Nanobody mutations against a DUF4325 domain-containing protein

An isoleucine on a target helix lies where two loops of the starting nanobody meet, with a tryptophan, a phenylalanine and a leucine gathered around it. The target is a DUF4325 domain-containing protein from Bacteroidota. Every structure and binding outcome here comes from computation, not from experiment.

Target sequence: MAILKISTDFSPFPGARYLSDGEESGQKFYEERLKQAFQDAIANGEKLTVDLDDTAGYASSFLDESFGRLAEDFTVATVLKNIEIISNDEPDWKEKILTDYIPNAPKRKKRVAA

Starting nanobody: DVQLVESGGGLVQAGGSLRVSCAASGRTLSDYVVGWFRQAPGKEREFVAAIWGDTGATYYADSVKGRFTISRDSAKNTVYLQMNSLKPEDTAVYYCAALDILGPFGLKNPKIYDYWGQGTQVTVSS

Predicted structure:
């Protein structure tokens, strides 16, 4: 079982969307932790469990920038099939990740709008 | 069903470069993760690299990271493996394979890939 606990593996104080907003951003979390952890888990035939508990909380922009990008890179189907979310501190974060940020992430074509 | 045909193998000096291709027919590769595996004599097939056909996301084995680049040409329904800084230990038959994104996942596990090419020999001389 592959586990990524945000409070210990990244920060107990997650910030806003971009690195320009601070070091504990959703962008940094995706680029330095979440993307690689997810790829390694599914490479080994495992699901990735992301544990959200024990932080100061999460901005919607943090969750969207990290989990939304995961869906953009690996498809919604791949991500939902291979991710588990623990969020006992606030079950609404898990719900929004699984029903909004991942499924509704627009599939971006770089440099081209629909 | 998708049919896969590898090409571009050959003999190359250590330190050189070579590009192998995996041409697909029957179905678009956008429904698959396409992986490259290699098999040296007397060894098991080993994972090399993978690409999501739809999104272009990539994943590499540690032994080739930084030297090999996997890419795709959606118009030609073809996946490429550019191999740079080749070493004698890269000598193997190279196979491409397709993994249905709706099926079981395990990028490194050859047993779950549904479709395979016949392979192309890459030989790296000292």
């Amino acid at each position: 079982m592959a586990i990524l606990k945000i409070s210990t593996d990244f920060s107990p104080f997650p910030g806003a969307r971009y690195l320009s907003d601070g070091e504990e951003s959703g962008q940094k979390f995706y680029e330095e932790r979440l993307k690689q952890a997810f790829q390694d888990a599914i490479a080994n035939g495992e699901k990735l469990t992301v544990d959200l508990d024990d932080t100061a909380g999460y901005a919607s922009s943090f969750l969207d920038e990290s989990f939304g990008r995961l869906a953009e890179d690996f498809t919604v189907a791949t991500v939902l099939k291979n991710i588990e979310i623990i969020s006992n501190d606030e079950p609404d974060w898990k719900e929004k990740i699984l029903t909004d940020y991942i499924p509704n992430a627009p599939k971006r074509k770089k440099r081209v709008a629909a | 069903d998708v049919q896969l045909v590898e090409s571009g193998g050959g003999l190359v000096q250590a330190g050189g470069s070579l590009r192998v291709s995996c041409a697909a027919s029957g179905r678009t590769l956008s429904d698959y993760v396409v992986g490259w595996f290699r098999q040296a004599p007397g060894k098991e097939r080993e994972f090399v690299a993978a690409i999501w056909g739809d999104t272009g996301a990539t994943y590499y084995a540690d032994s080739v990271k930084g030297r090999f680049t996997i890419s795709r040409d959606s118009a030609k329904n073809t996946v490429y493996l550019q191999m740079n800084s080749l070493k004698p230990e890269d000598t193997a038959v190279y196979y491409c394979a397709a993994l249905d994104i709706l099926g079981p996942f395990g990028l490194k596990n050859p047993k779950i890939y549904d479709y395979w090419g016949q392979g192309t020999q890459v030989t790296v001389s000292s």

Numbering runs sequentially along each chain, not by an antibody scheme, and that isoleucine is target I42. All mutations are in the binder. Each candidate is made from and compared with the parent, the best design so far.

1. Does L107E raise, lower or preserve binding? Prediction: It lowers it sharply, and the parent stays. Binder L107, in CDR3, rests against target I42 and A43 and hydrogen-bonds to both, backbone to backbone. The candidate has no reliable pose, probably because a charge suits this nonpolar patch poorly.

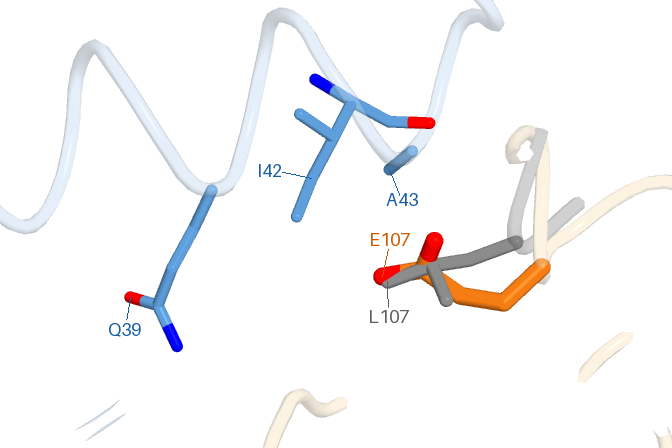
L107E beside target Q39, I42 and A43, with the old side chain gray, the new one orange and target residues blue. In every panel, a dashed line is a polar contact in that particular model; the text follows the consensus of the predictions, so the two can differ.

2. What is the effect of F105M on binding? Prediction: Favourable, so this becomes the parent. In CDR3, F105 lies against target I42 and T78. Methionine keeps I42 and trades T78 for N82, while binder G106 gains a backbone hydrogen bond with I42. A flexible side chain may let the loop settle closer.

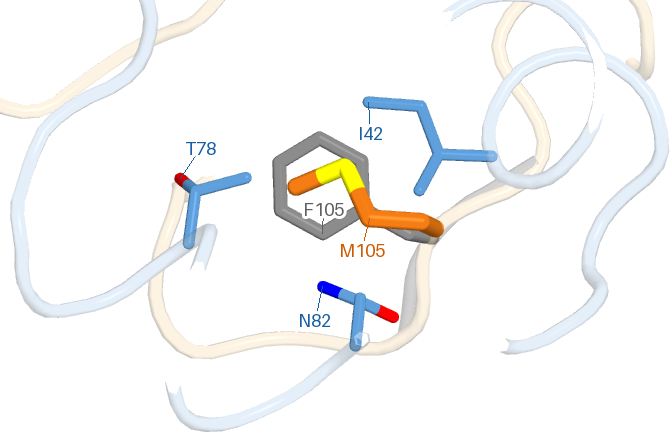
F105M with target I42, T78 and N82.

3. Which way does binding move with Y59T/G106R? Prediction: Steeply downward. In the parent, Y59 of CDR2 touches target Q39 and A43 and hydrogen-bonds to D40, while G106 bonds to the target backbone. No dependable pose emerges. Threonine may be too short, or arginine may crowd the loop.

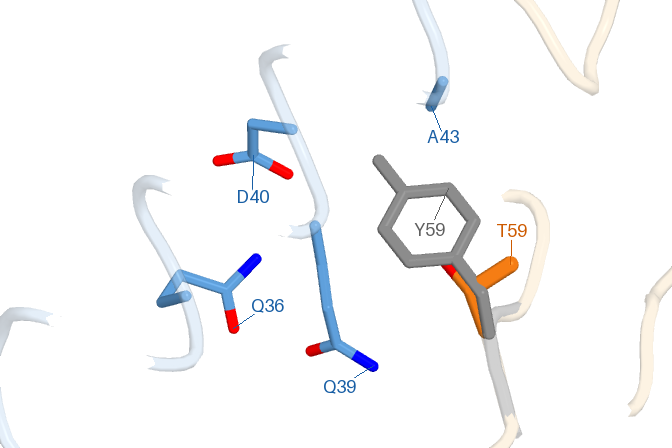
Y59T laid onto the parent's pose, near target Q39, D40 and A43.

4. Does L107D strengthen, weaken or preserve binding? Prediction: It weakens it greatly. With aspartate replacing the leucine on target I42 and A43, the binder cannot be placed reliably. As with glutamate, burying a carboxylate is the likely cost.

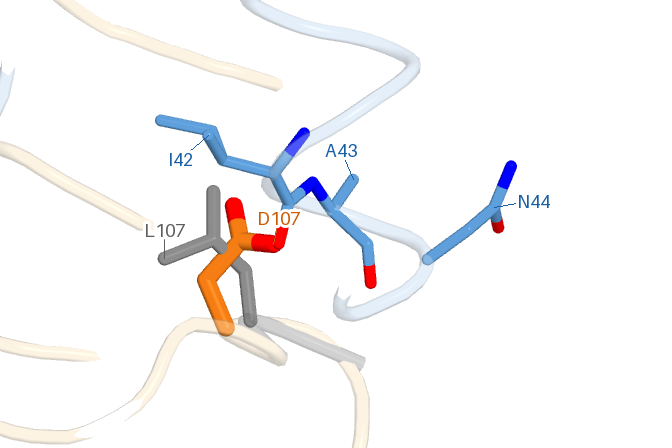
L107D laid onto the parent's pose, near target I42, A43 and N44.

5. How does M105I/K108I affect binding? Prediction: Very unfavourably. Binder M105 contacts target I42 and N82, while binder K108 lies on A43, pairs with its backbone and hydrogen-bonds to N44. The pose becomes uncertain. Branching at 105 or losing the polar side chain at 108 could be responsible.

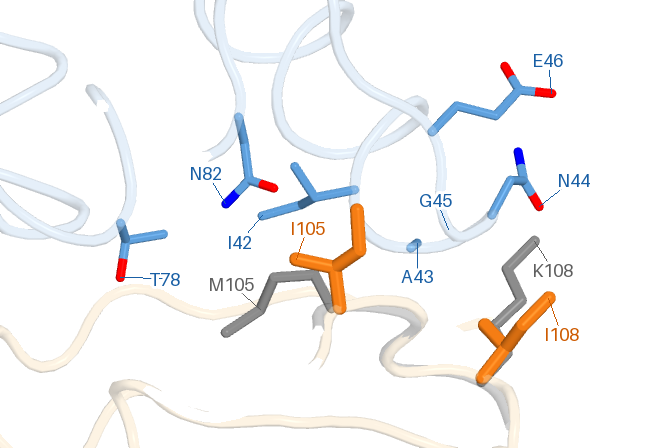
M105I/K108I with target I42, A43, N44 and N82.

6. In which direction does T55D/P104N shift binding? Prediction: Far downward, with no trustworthy pose. Binder T55, in CDR2, touches target D73 and bonds to its backbone, so an aspartate there may be repelled. Binder P104 only grazes target K81 but may help shape CDR3.

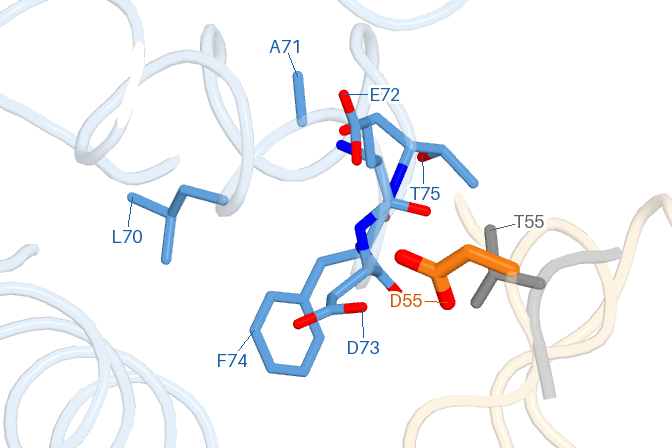
T55D laid onto the parent's pose, near target E72, D73 and F74.

7. Does W52F/A57T raise, lower or preserve binding? Prediction: It raises it, and both mutations carry forward. In CDR2, F52 keeps tryptophan's contacts with target I42 and F74, gives up its bond to the F74 backbone and reaches T78. T57 stays on F74 and replaces alanine's packing against D73 with a hydrogen bond to that residue's backbone. Binder M105 loses target N82. Neither mutation can be credited alone.

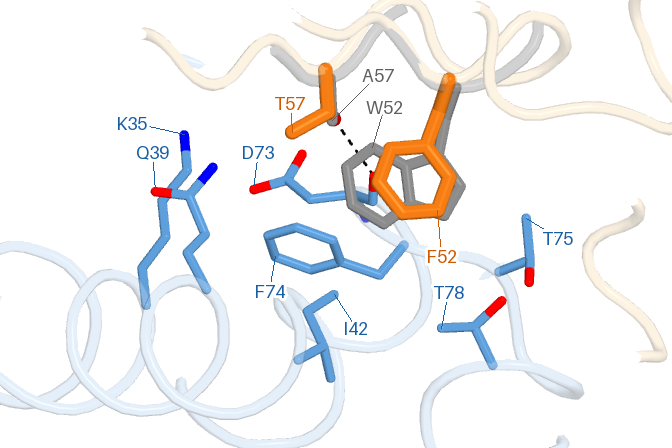
W52F/A57T with target I42, D73, F74 and T78.

8. What does G103Y/L107Y do to binding? Prediction: Binding suffers badly. In the parent's CDR3, the G103 backbone bonds to target K81, and L107 covers target I42 and A43. The candidate finds no convincing pose, perhaps because one or both rings are too bulky.

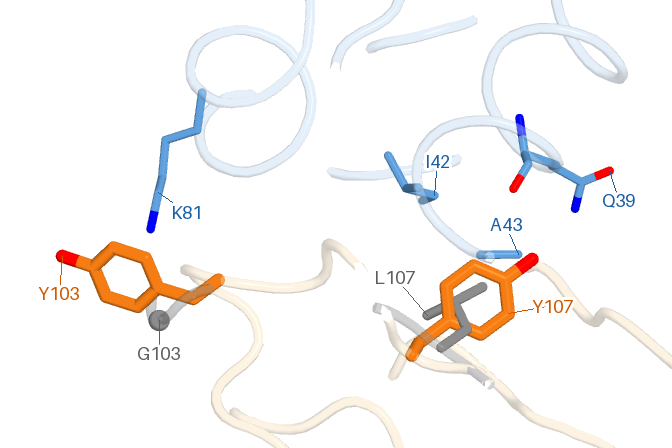
G103Y/L107Y laid onto the parent's pose, near target I42, A43 and K81.

9. Which way does binding go with F52L/M105Y? Prediction: Sharply downward. Binder F52 and M105 both meet target I42, and F52 also reaches F74 and T78. Shrinking one and enlarging the other may spoil their shared fit, though the new pose is too uncertain to tell.

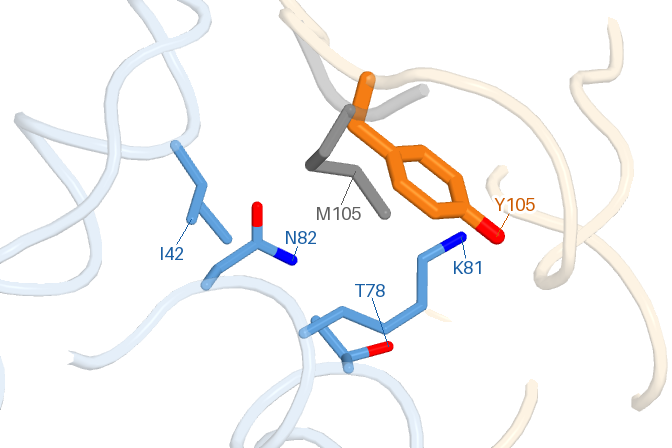
M105Y laid onto the parent's pose, near target I42, T78 and N82.

10. Does Y59F increase, reduce or preserve binding? Prediction: It reduces it. The ring still sits on target Q39 and A43, and binder M105 gains contact with target T78, but the hydrogen bond to D40 disappears. This suggests that the tyrosine hydroxyl contributes.

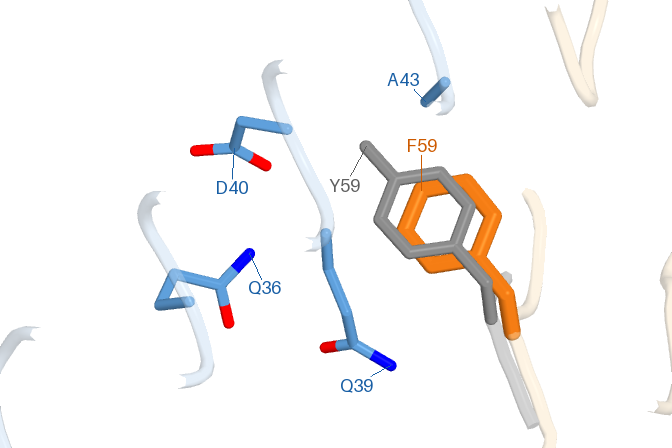
Y59F with target Q39, D40 and A43.

11. What is the effect of F52L/L107F? Prediction: Strongly unfavourable for binding. Binder L52 keeps target F74 but loses I42 and T78. Binder F107 still touches I42 and A43, yet its backbone bond to I42 is gone. Both mutations loosen contact with I42, which may explain the drop.

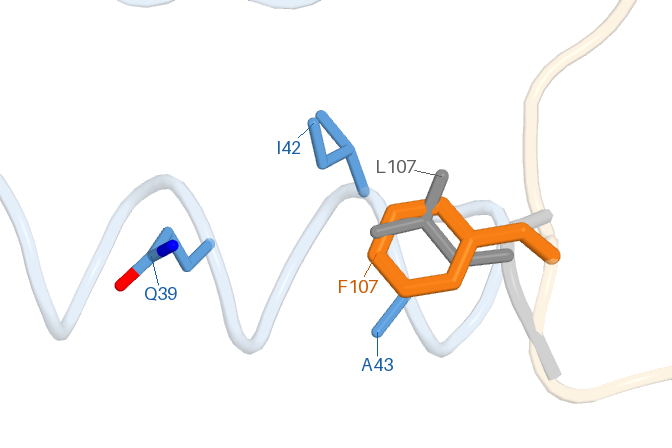
L107F with target Q39, I42 and A43.

12. In which direction does Y59V/L107I move binding? Prediction: Far downward, without a reliable pose. Valine cannot reproduce tyrosine's hydrogen bond to target D40, and isoleucine branches close to the backbone that pairs with target I42 and A43. Their separate effects are unknown.

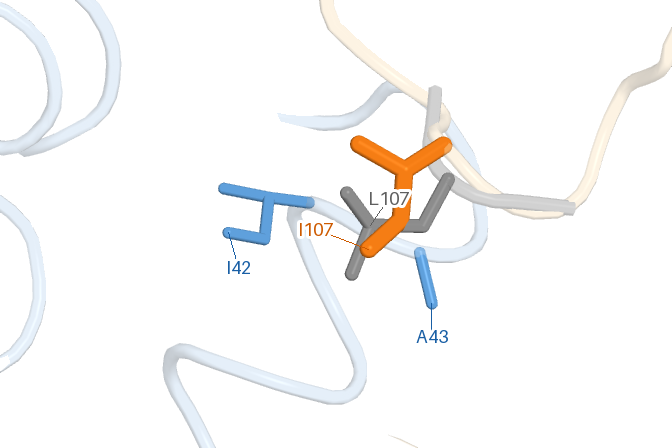
L107I laid onto the parent's pose, near target I42 and A43.

13. Does Y59K raise, lower or preserve binding? Prediction: It lowers it greatly. Lysine could in principle pair with target D40, but no credible pose results. A positive charge apparently cannot replace a ring lying across target Q39 and A43.

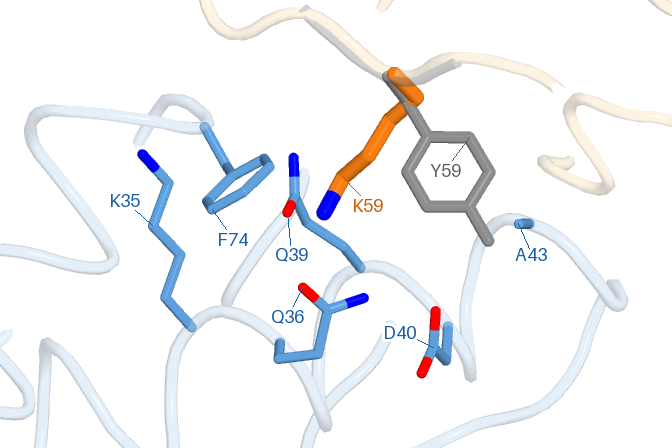
Y59K laid onto the parent's pose, near target Q39, D40 and A43.

14. How does T58P/D114N affect binding? Prediction: Favourably, and this is the new parent. In CDR2, P58 retains the backbone bond to target Q39, and neighbouring T57 gains packing against target D73. Proline may steady this stretch. CDR3 position 114 has no lasting target contact before or after, though an indirect contribution remains possible.

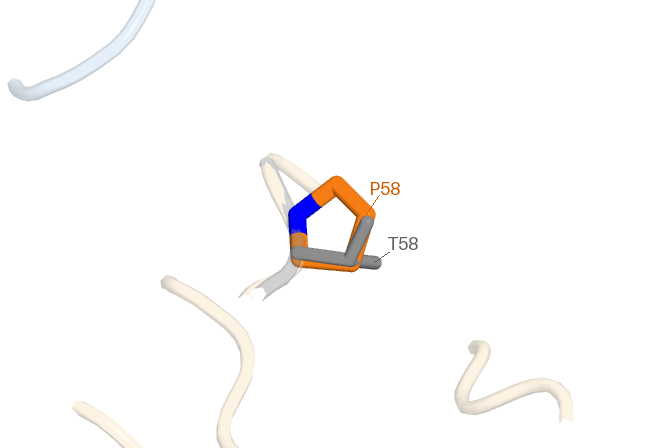
T58P, with no target residue close enough to be drawn.

15. Which way does binding move with G53F/D54Q? Prediction: Upward, and both CDR2 mutations are kept. Binder D54 only brushes target T75, whereas Q54 packs against it. Position 53 makes no steady contact either way, and binder G106 loses its bond with target I42. The longer, neutral glutamine may suit a surface near acidic E72 and D73, but its effect is not isolated.

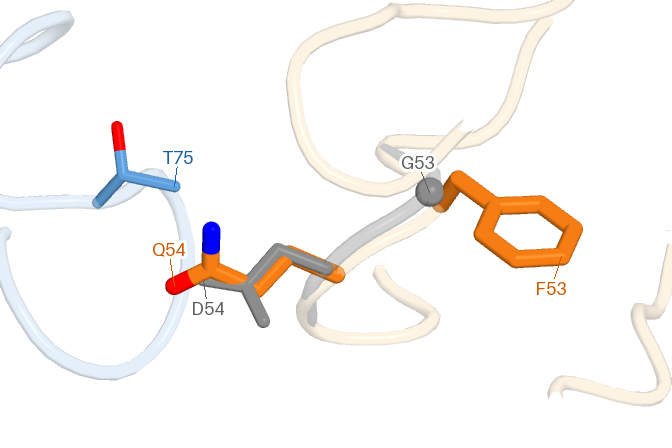
G53F/D54Q with target T75.

16. Does L102G/P104T strengthen, weaken or preserve binding? Prediction: It weakens it severely. Binder L102 only skims target A77 and K81, and P104 has no steady contact. Afterwards the G102 backbone bonds to target T78, T104 grazes I42, and the pose shifts. Binder F52 trades T78 for Q39, Q54 leaves T75, and T55 exchanges its D73 bond for one to Q39 while touching F74. The replaced residues may hold CDR3 in shape.

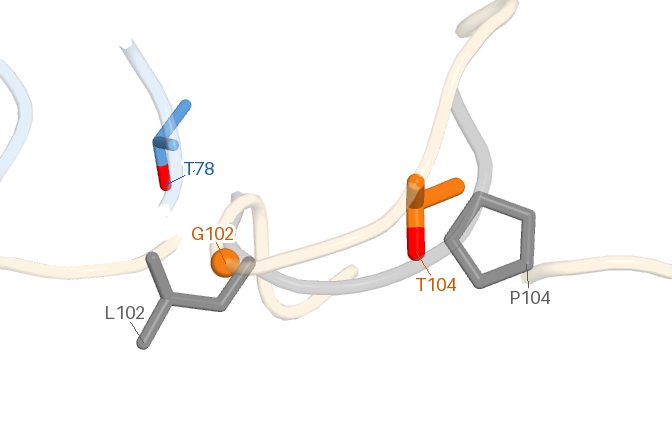
L102G/P104T near target T78, with the parent laid onto the new pose.

17. What does T55I/M105P do to binding? Prediction: Binding suffers heavily, and the pose is unresolved. Isoleucine has no hydroxyl to offer the backbone of target D73. Proline probably cannot span target I42 and N82, as M105 does again in this parent. Either loss could matter.

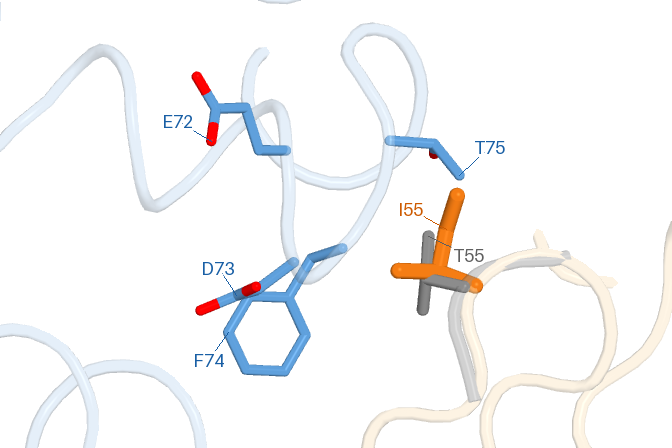
T55I with target E72, D73, F74 and T75.

18. In which direction does Y59E shift binding? Prediction: Steeply downward. E59 touches and hydrogen-bonds to target Q39 but loses A43 and D40, and the latter probably repels it. Binder T57 and M105 also lose their packing on target D73 and N82, respectively, and K108 loses its bond to N44.

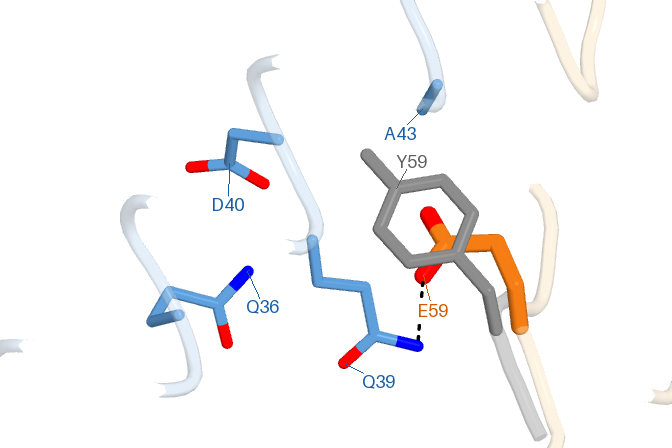
Y59E with target Q39, D40 and A43.

19. Does P58S/K108P raise, lower or preserve binding? Prediction: It lowers it sharply. S58 keeps the backbone bond to target Q39. P108 still touches target A43 but loses the bonds to A43 and N44, consistent with proline having no hydrogen-bond donor. Binder G106 regains its I42 bond, but Y59 loses D40, M105 loses N82, and T57 no longer packs against D73.

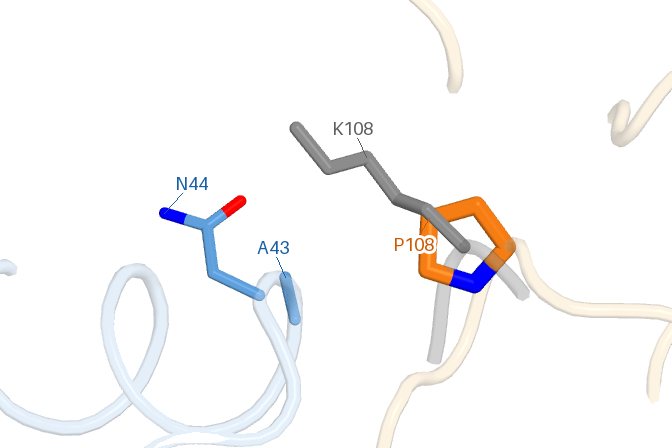
K108P with target A43 and N44.

The best design is candidate 15, which carries W52F/G53F/D54Q/A57T/T58P/F105M/D114N. It is predicted to bind far better than the start, with a confidently modelled interface.

Final sequence: DVQLVESGGGLVQAGGSLRVSCAASGRTLSDYVVGWFRQAPGKEREFVAAIFFQTGTPYYADSVKGRFTISRDSAKNTVYLQMNSLKPEDTAVYYCAALDILGPMGLKNPKIYNYWGQGTQVTVSS

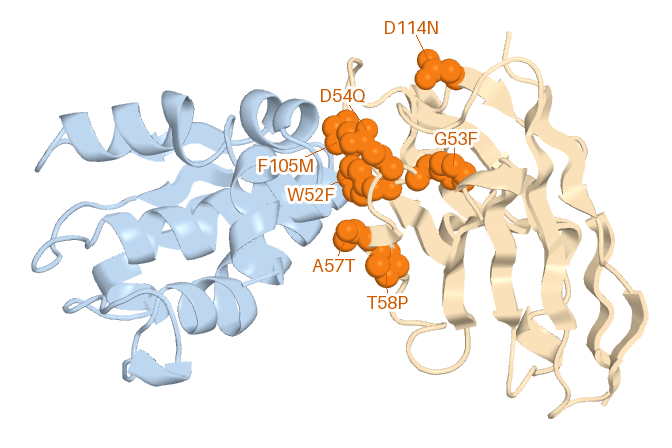
The final complex, with the target pale blue, the binder pale orange and side chains that differ from the start as orange spheres.

Against this target, the predictions favour well-fitted nonpolar side chains around I42, A43 and F74, bordered by hydrogen bonds. In CDR3, that means flexible methionine at 105, leucine at 107 and lysine at 108, with the backbones of 107 and 108 free to pair with target I42 and A43.

In CDR2, they favour tyrosine at 59, whose ring covers target Q39 and A43 while its hydroxyl reaches D40. Paired mutations give less direct support to phenylalanine at 52, glutamine at 54, proline at 58, and threonines at 55 and 57 that bond to the backbone of target D73.

The clearest things to avoid are an acid at 107, either charge at 59, and loss of the Y59 hydroxyl. The predictions also disfavour combinations that put leucine at 52, a ring at 107 or proline at 105 or 108, or that alter binder L102 to P104, even though that stretch has little contact with the target in the final model.